The target is a sigma-70 family RNA polymerase sigma factor from Coprococcus comes, possibly a single domain of it.

Target sequence: MREFSDSEKLERLYELYEQKMYAVAFSILRNEWQAEDAVQDAFVRLLKNIRKLRDLEDEKTRSYVLQTIQSASLDQYRKNQITSNATVPIKDMDFADERDDIMKLVSRLAGDSVLEQILGKLPDSYRDVILFRCVHQLSVKETASVLEIGESLVRKRQQRALKKLRLIIGDDMYAKQKI

Starting minibinder sequence: MSEREREKLRELHMLAMQMLMVLMRFVEVLEEDLREGESEEPRERMRQANEEMRELERRAREVAAQ

All structures and binding effects described here are model predictions, not experimental findings.

## Variant 1: position 64

After a change of A to G at position 64, predicted affinity was maintained relative to the reference, which was the starting design. Neither residue made a steady target contact from this spot near the end of the binder's second helix, so losing the methyl group probably mattered little. The change was not kept.

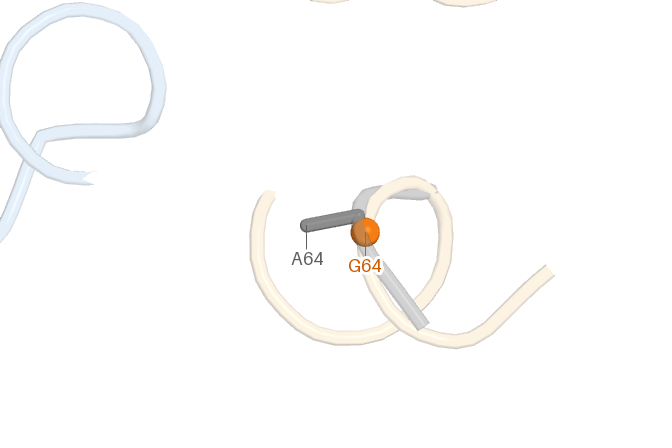
A to G at position 64, with the old binder laid onto the new pose and no target residue near enough to draw; close-ups show old side chains in gray, new ones in orange and target residues in blue. Throughout, dashed lines are the polar contacts of just the one model drawn; some don't hold up in repeat predictions, and the text doesn't count them.

## Variant 2: position 38

Changing E to S at position 38 gave a binder likely on par with the reference. From the loop between the binder's helices, E38 had formed a salt bridge with target R133, touched S139 and V140, and hydrogen-bonded to the V140 backbone. The short, neutral serine held none of these contacts, which leaves the even result unexplained. E38 stayed.

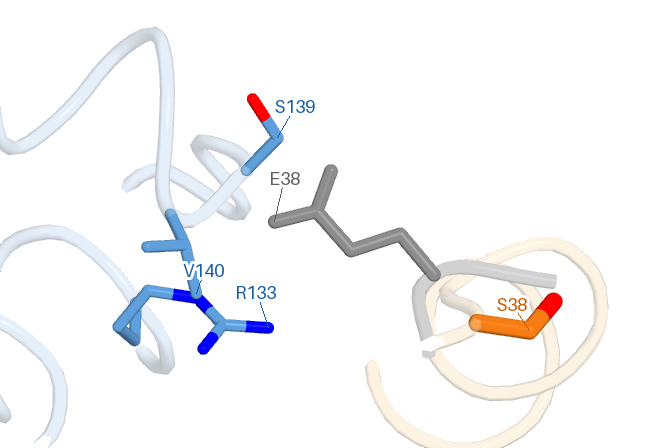
E to S at position 38, with target R133, S139 and V140.

## Variant 3: position 34

L to I at position 34 was predicted to be detrimental to binding. Near the end of the binder's first helix, L34 had rested against target R155, Q158 and Q159. The variant could not be placed reliably on the target. Isoleucine branches closer to the backbone than leucine and suits helices less well, so shape may have mattered more than hydrophobicity. L34 was retained.

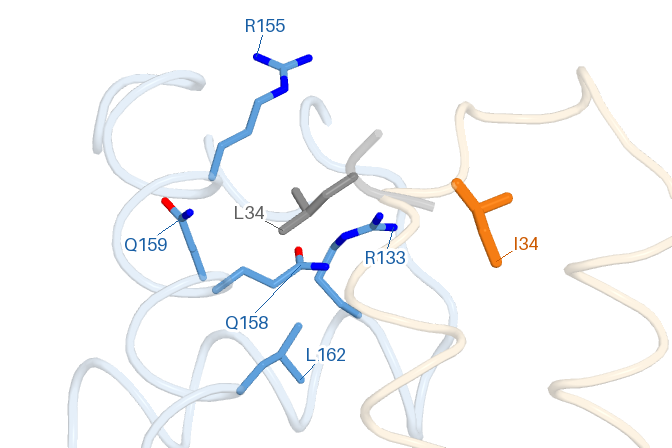
L to I at position 34, laid onto the earlier design's pose, with target R155, Q158 and Q159.

## Variant 4: positions 9 and 30

With L to F installed at both positions 9 and 30 of the first helix, the design was predicted to be an inferior binder. Binder L9 had no steady target contact, whereas L30 sat among target I130, C134 and L162 and made a backbone hydrogen bond to Q158. No dependable pose emerged. A rigid ring may have crowded the site around position 30, but the two changes could not be separated, and both were dropped.

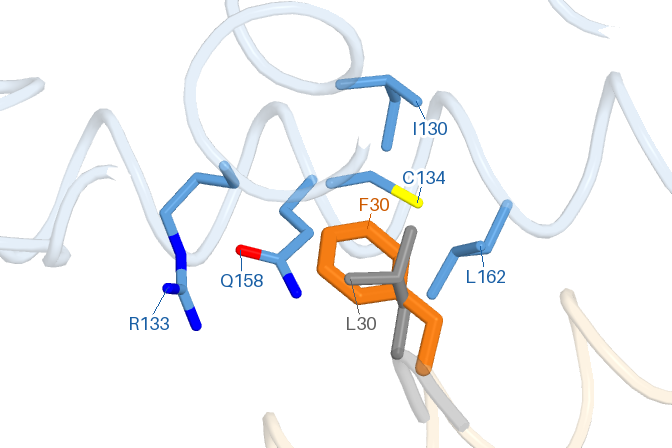
L to F at position 30, with target I130, C134, Q158 and L162.

## Variant 5: position 30

L to K at position 30, made alone, hurt predicted binding. The modelled placement became uncertain. Lysine would bring a positive charge to the largely nonpolar patch of target I130, C134 and L162, close to the positive R133. Partly burying that charge was a plausible cost, and the reference kept its leucine.

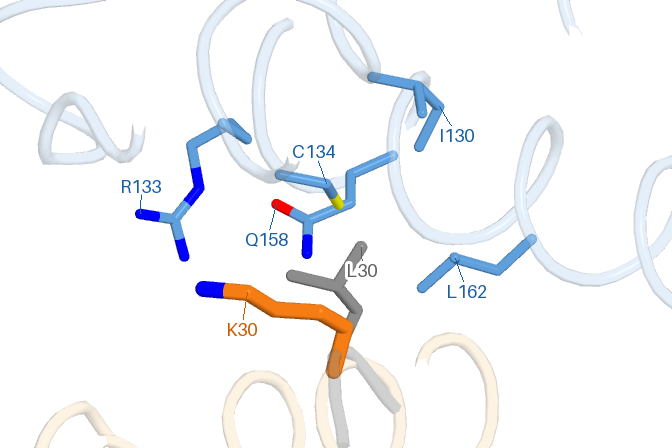
L to K at position 30, with target I130, R133, C134 and L162.

## Variant 6: position 31

For this binder, E to R at position 31 was predicted to hinder binding. On the first helix, E31 had lain against target L162 and R166 and formed a salt bridge with the latter. The variant had no trustworthy pose. Reversing the charge probably turned an attraction to R166 into a repulsion. The change was discarded.

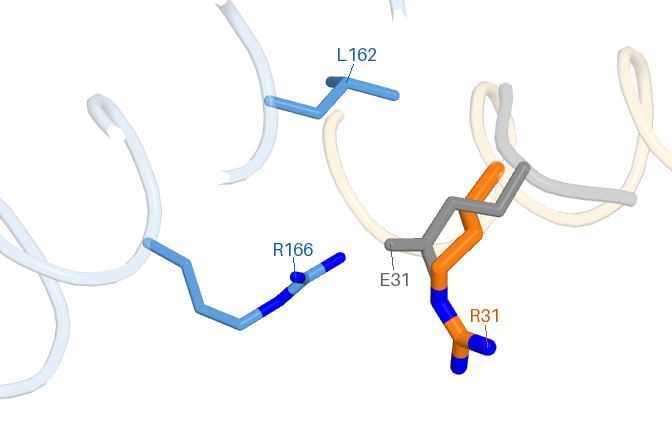
E to R at position 31, with target L162 and R166.

## Variant 7: positions 20 and 64

Following L to V at position 20 and A to G at position 64, computed affinity stayed about level with the reference. Binder L20, on the first helix, had contacted target I169 and M173; the shorter valine only grazed M103 and I169. Position 64 again had no steady contact.

The pose shifted, with binder H13 and M17 leaving target K176 while binder M24 and E28 reached target Y174. These gains may have offset the losses. Neither change was carried forward.

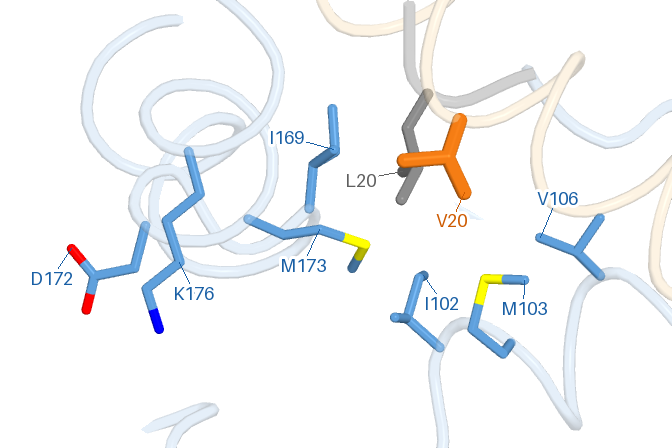
L to V at position 20, with target residues including M103, I169, M173 and K176.

## Variant 8: position 33

Changing D to G at position 33 left the binder likely looser than the reference. Binder D33 had formed a salt bridge with target R133, and the variant's placement was unreliable. Glycine removes the charge and also tends to destabilize a helix, so either effect could have contributed near the end of the first helix. D33 stayed.

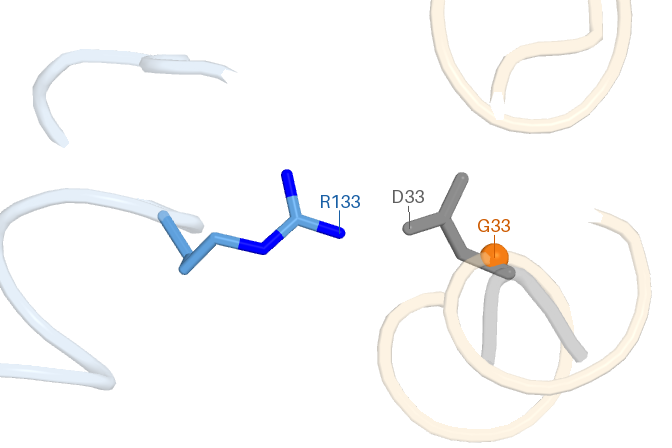
D to G at position 33, laid onto the earlier design's pose, with target R133.

## Variant 9: position 28

E to K at position 28 was likely detrimental to binding. On the first helix, E28 had only brushed target R166, yet the lysine variant yielded no convincing pose. So faint a contact does not explain the result by itself. Charge acts at a distance, however, and lysine may have been unwelcome near R166. The change was not adopted.

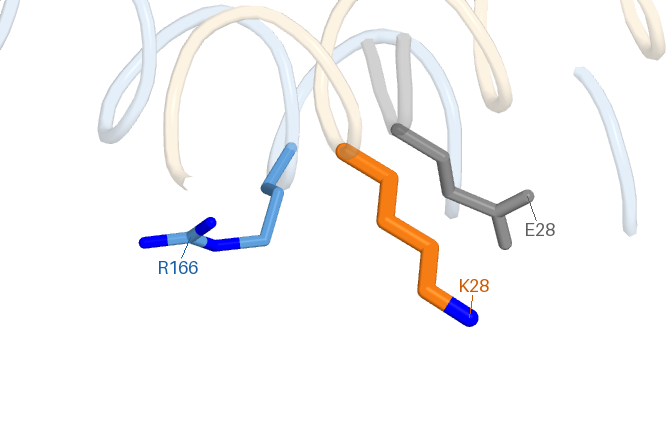
E to K at position 28, with target R166.

## Variant 10: positions 31 and 38

With E to W at position 31 and E to L at position 38, the design was predicted to be a far inferior binder. Its position on the target could not be established. The changes removed two salt bridges, from binder E31 to target R166 and from binder E38 to target R133, along with the E38 hydrogen bond to target V140. Nonpolar side chains probably suited these charged sites poorly, though each change's share was unknown. Both were dropped.

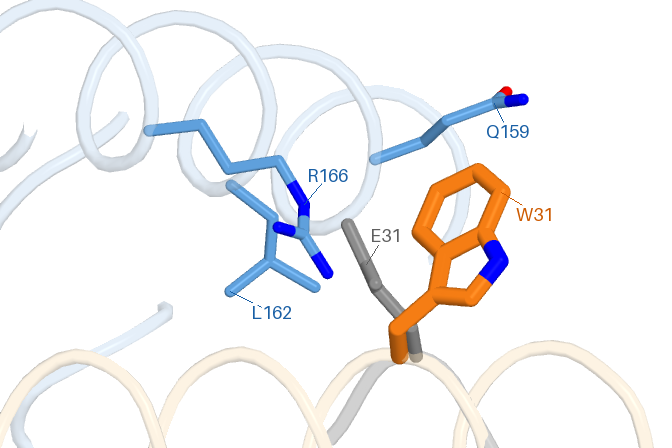
E to W at position 31, laid onto the earlier design's pose, with target Q159, L162 and R166.

## Variant 11: positions 17 and 21

M to D at position 17, together with M to Q at position 21, helped predicted binding. On the first helix, M17 had leaned on target M173 and K176, and M21 had skimmed M173. Afterwards, D17 only just reached target M103, and Q21 had no steady partner. Binder H13, M24 and E38 also lost their side-chain packing with target K176, R166 and V140, respectively.

These losses do not explain the gain. Polar residues may have suited the edge of the interface better than methionines, but neither change was tested alone. The variant became the reference.

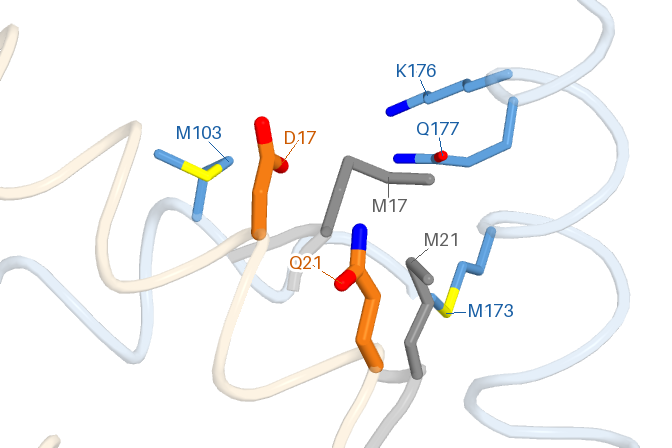
M to D at position 17 and M to Q at position 21, with target M103, M173 and K176.

## Variant 12: position 19

For this binder, M to Q at position 19 was predicted to help binding. Glutamine, similar in length but polar at its tip, kept the methionine's contact from the first helix to target V114. The pose shifted, bringing binder L20 against target V114 and I118 and returning binder M24 to target R166. The benefit may have come from this reseating of the helix. Q19 joined D17 and Q21 in the new reference.

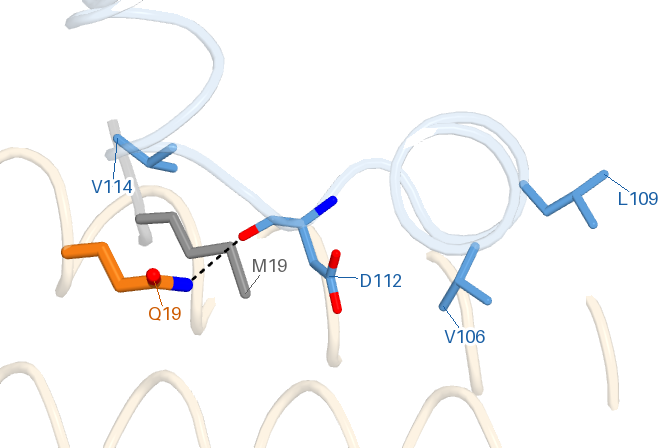
M to Q at position 19, with target V106, L109, D112 and V114.

## Variant 13: position 13

Predicted affinity increased over the reference after H to N at position 13. Binder H13 had by then been resting on target I179, whereas asparagine hydrogen-bonded to target R108. Nearby, binder L9 gained contact with target L109, and binder L12 and A16 with R108. The small amide probably helped the early turns of the first helix settle against this part of the target. The change was carried forward.

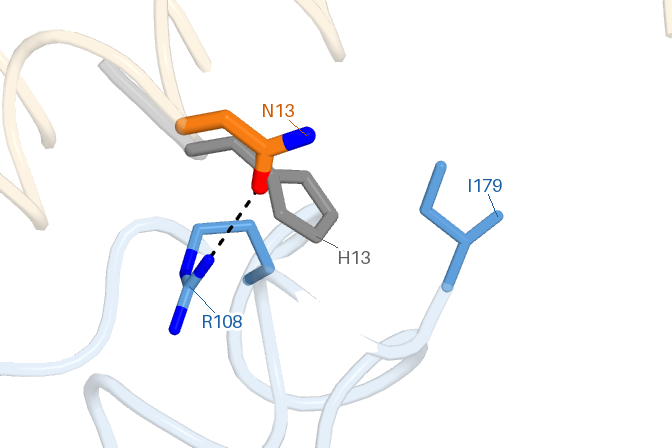
H to N at position 13, with target R108 and I179.

## Variant 14: position 26

Changing F to M at position 26 gave a binder likely tighter than the reference. Both side chains reached target C134 from the first helix, and binder R43 gained a backbone hydrogen bond to target Q137. Flexible methionine may have fitted beside C134 more easily than the ring, allowing the second helix to engage. This variant became the reference.

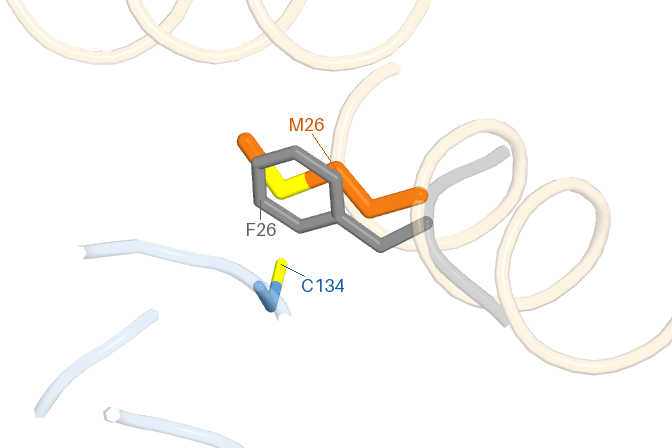
F to M at position 26, with target C134.

## Variant 15: position 50

N to G at position 50 was predicted to be detrimental to binding. From the second helix, N50 had hydrogen-bonded to the backbone of target C134; glycine made no steady contact. The bond from binder R43 to target Q137 also disappeared, although binder E38 regained packing with target V140. Losing a polar anchor, and perhaps some helix stability, probably outweighed that gain. N50 was retained.

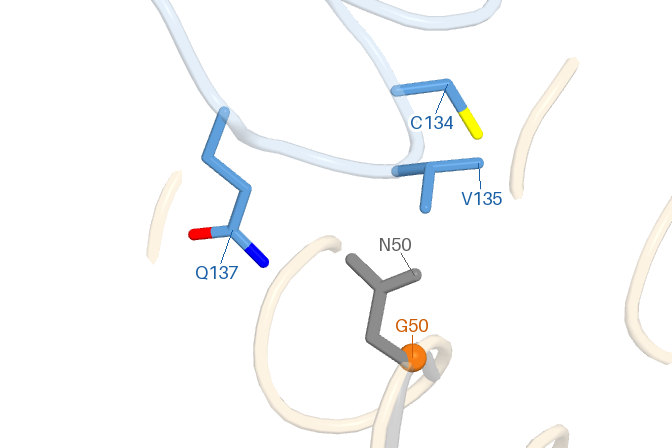
N to G at position 50, with target C134, V135 and Q137.

## Variant 16: positions 13 and 30

With N to Y at position 13 and L to S at position 30, the design was predicted to be a roughly equivalent binder. Y13 traded the hydrogen bond to target R108 for contact with I179. S30 gave up leucine's contacts with target R133 and C134, but still touched L162 and hydrogen-bonded to Q158.

Elsewhere, binder L12, L20 and M26 lost target R108, I169 and C134, respectively, while binder M24 gained target R166 and binder R47 made a backbone hydrogen bond to target Q137. Position 30 thus appeared to tolerate a small, neutral residue, at least in this pairing. Neither change was kept.

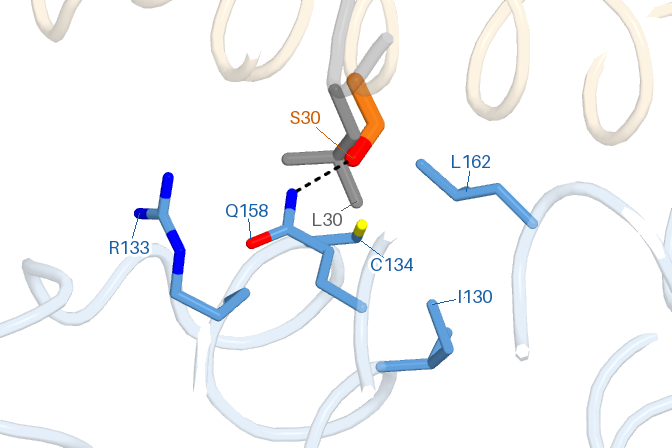
L to S at position 30, with target R133, C134, Q158 and L162.

## Variant 17: position 38

E to S at position 38, now made on the updated reference, hurt predicted binding. Serine again lost the salt bridge to target R133, the contact with S139 and the hydrogen bond to V140. This time the bond from binder R43 to target Q137 went too, although binder M24 gained target R166. The loop may have come to support that neighboring bond, which could explain the difference from variant 2. E38 stayed.

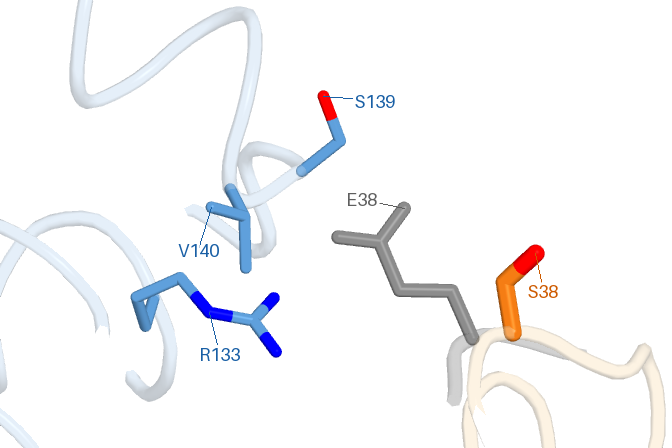
E to S at position 38, with target R133, S139 and V140.

## Variant 18: position 24

For this binder, M to E at position 24 was predicted to be binding-neutral. Both residues touched target I169 from the first helix, suggesting that glutamate's carbon stem could stand in for methionine. No salt bridge to the nearby target R166 appeared. The reference kept M24.

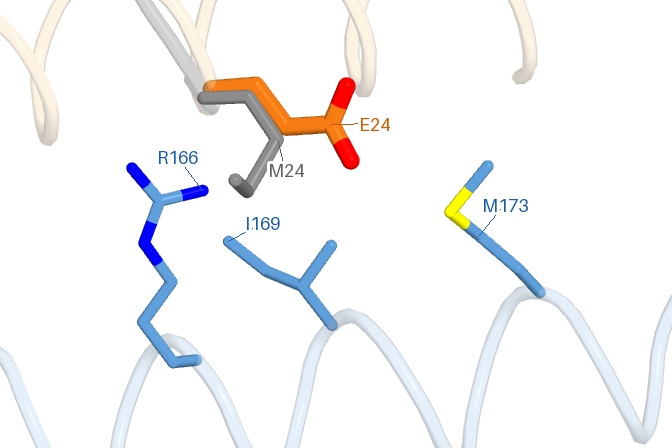
M to E at position 24, with target R166, I169 and M173.

## The resulting design

The best design was variant 14, with a confidently modelled interface and far better predicted binding than the start. It carried H to N at position 13, M to D at 17, M to Q at 19 and 21, and F to M at 26.

Final sequence: MSEREREKLRELNMLADQQLQVLMRMVEVLEEDLREGESEEPRERMRQANEEMRELERRAREVAAQ

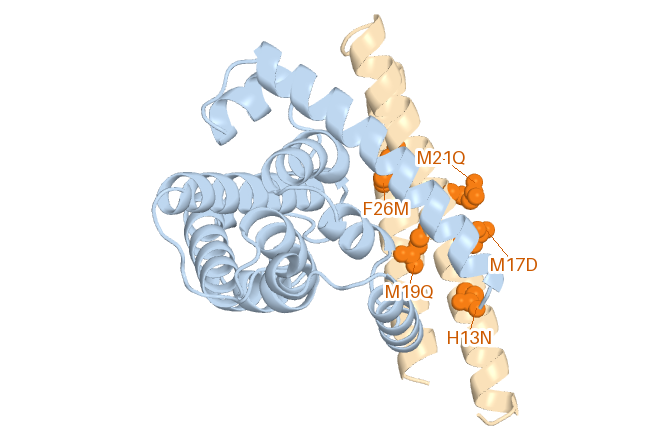
The whole final complex, with the target in pale blue, the binder in pale orange and side chains that differ from the start as orange spheres.

## What the target wants

The predictions favored a nonpolar core on the binder's first helix. L20, L23, M24 and V27 covered target V114, L115, I118, L162, L165 and I169, although positions 23 and 27 were never varied. Beside target C134, methionine did better than phenylalanine at position 26. Leucine suited positions 30 and 34.

Around that core, the models favored acids facing the target's arginines: binder E31 at R166, with E28 nearby, and binder D33 and E38 at R133. Amides served well as hydrogen-bonding anchors, with binder N13 at target R108 and binder Q19 and N50 at the backbones of target V114 and C134. Polar residues at positions 17 and 21 were favored as a pair, and D17 ended up against target K176.

The predictions argued against positive charge at binder positions 28, 30 and 31, isoleucine at 34, and glycine at 33 or 50. Paired phenylalanines at 9 and 30 also fared poorly, and replacing both E31 and E38 with nonpolar residues brought the largest predicted loss. Serine at 38 was tolerated early but unfavorable later, so E38 was the safer choice.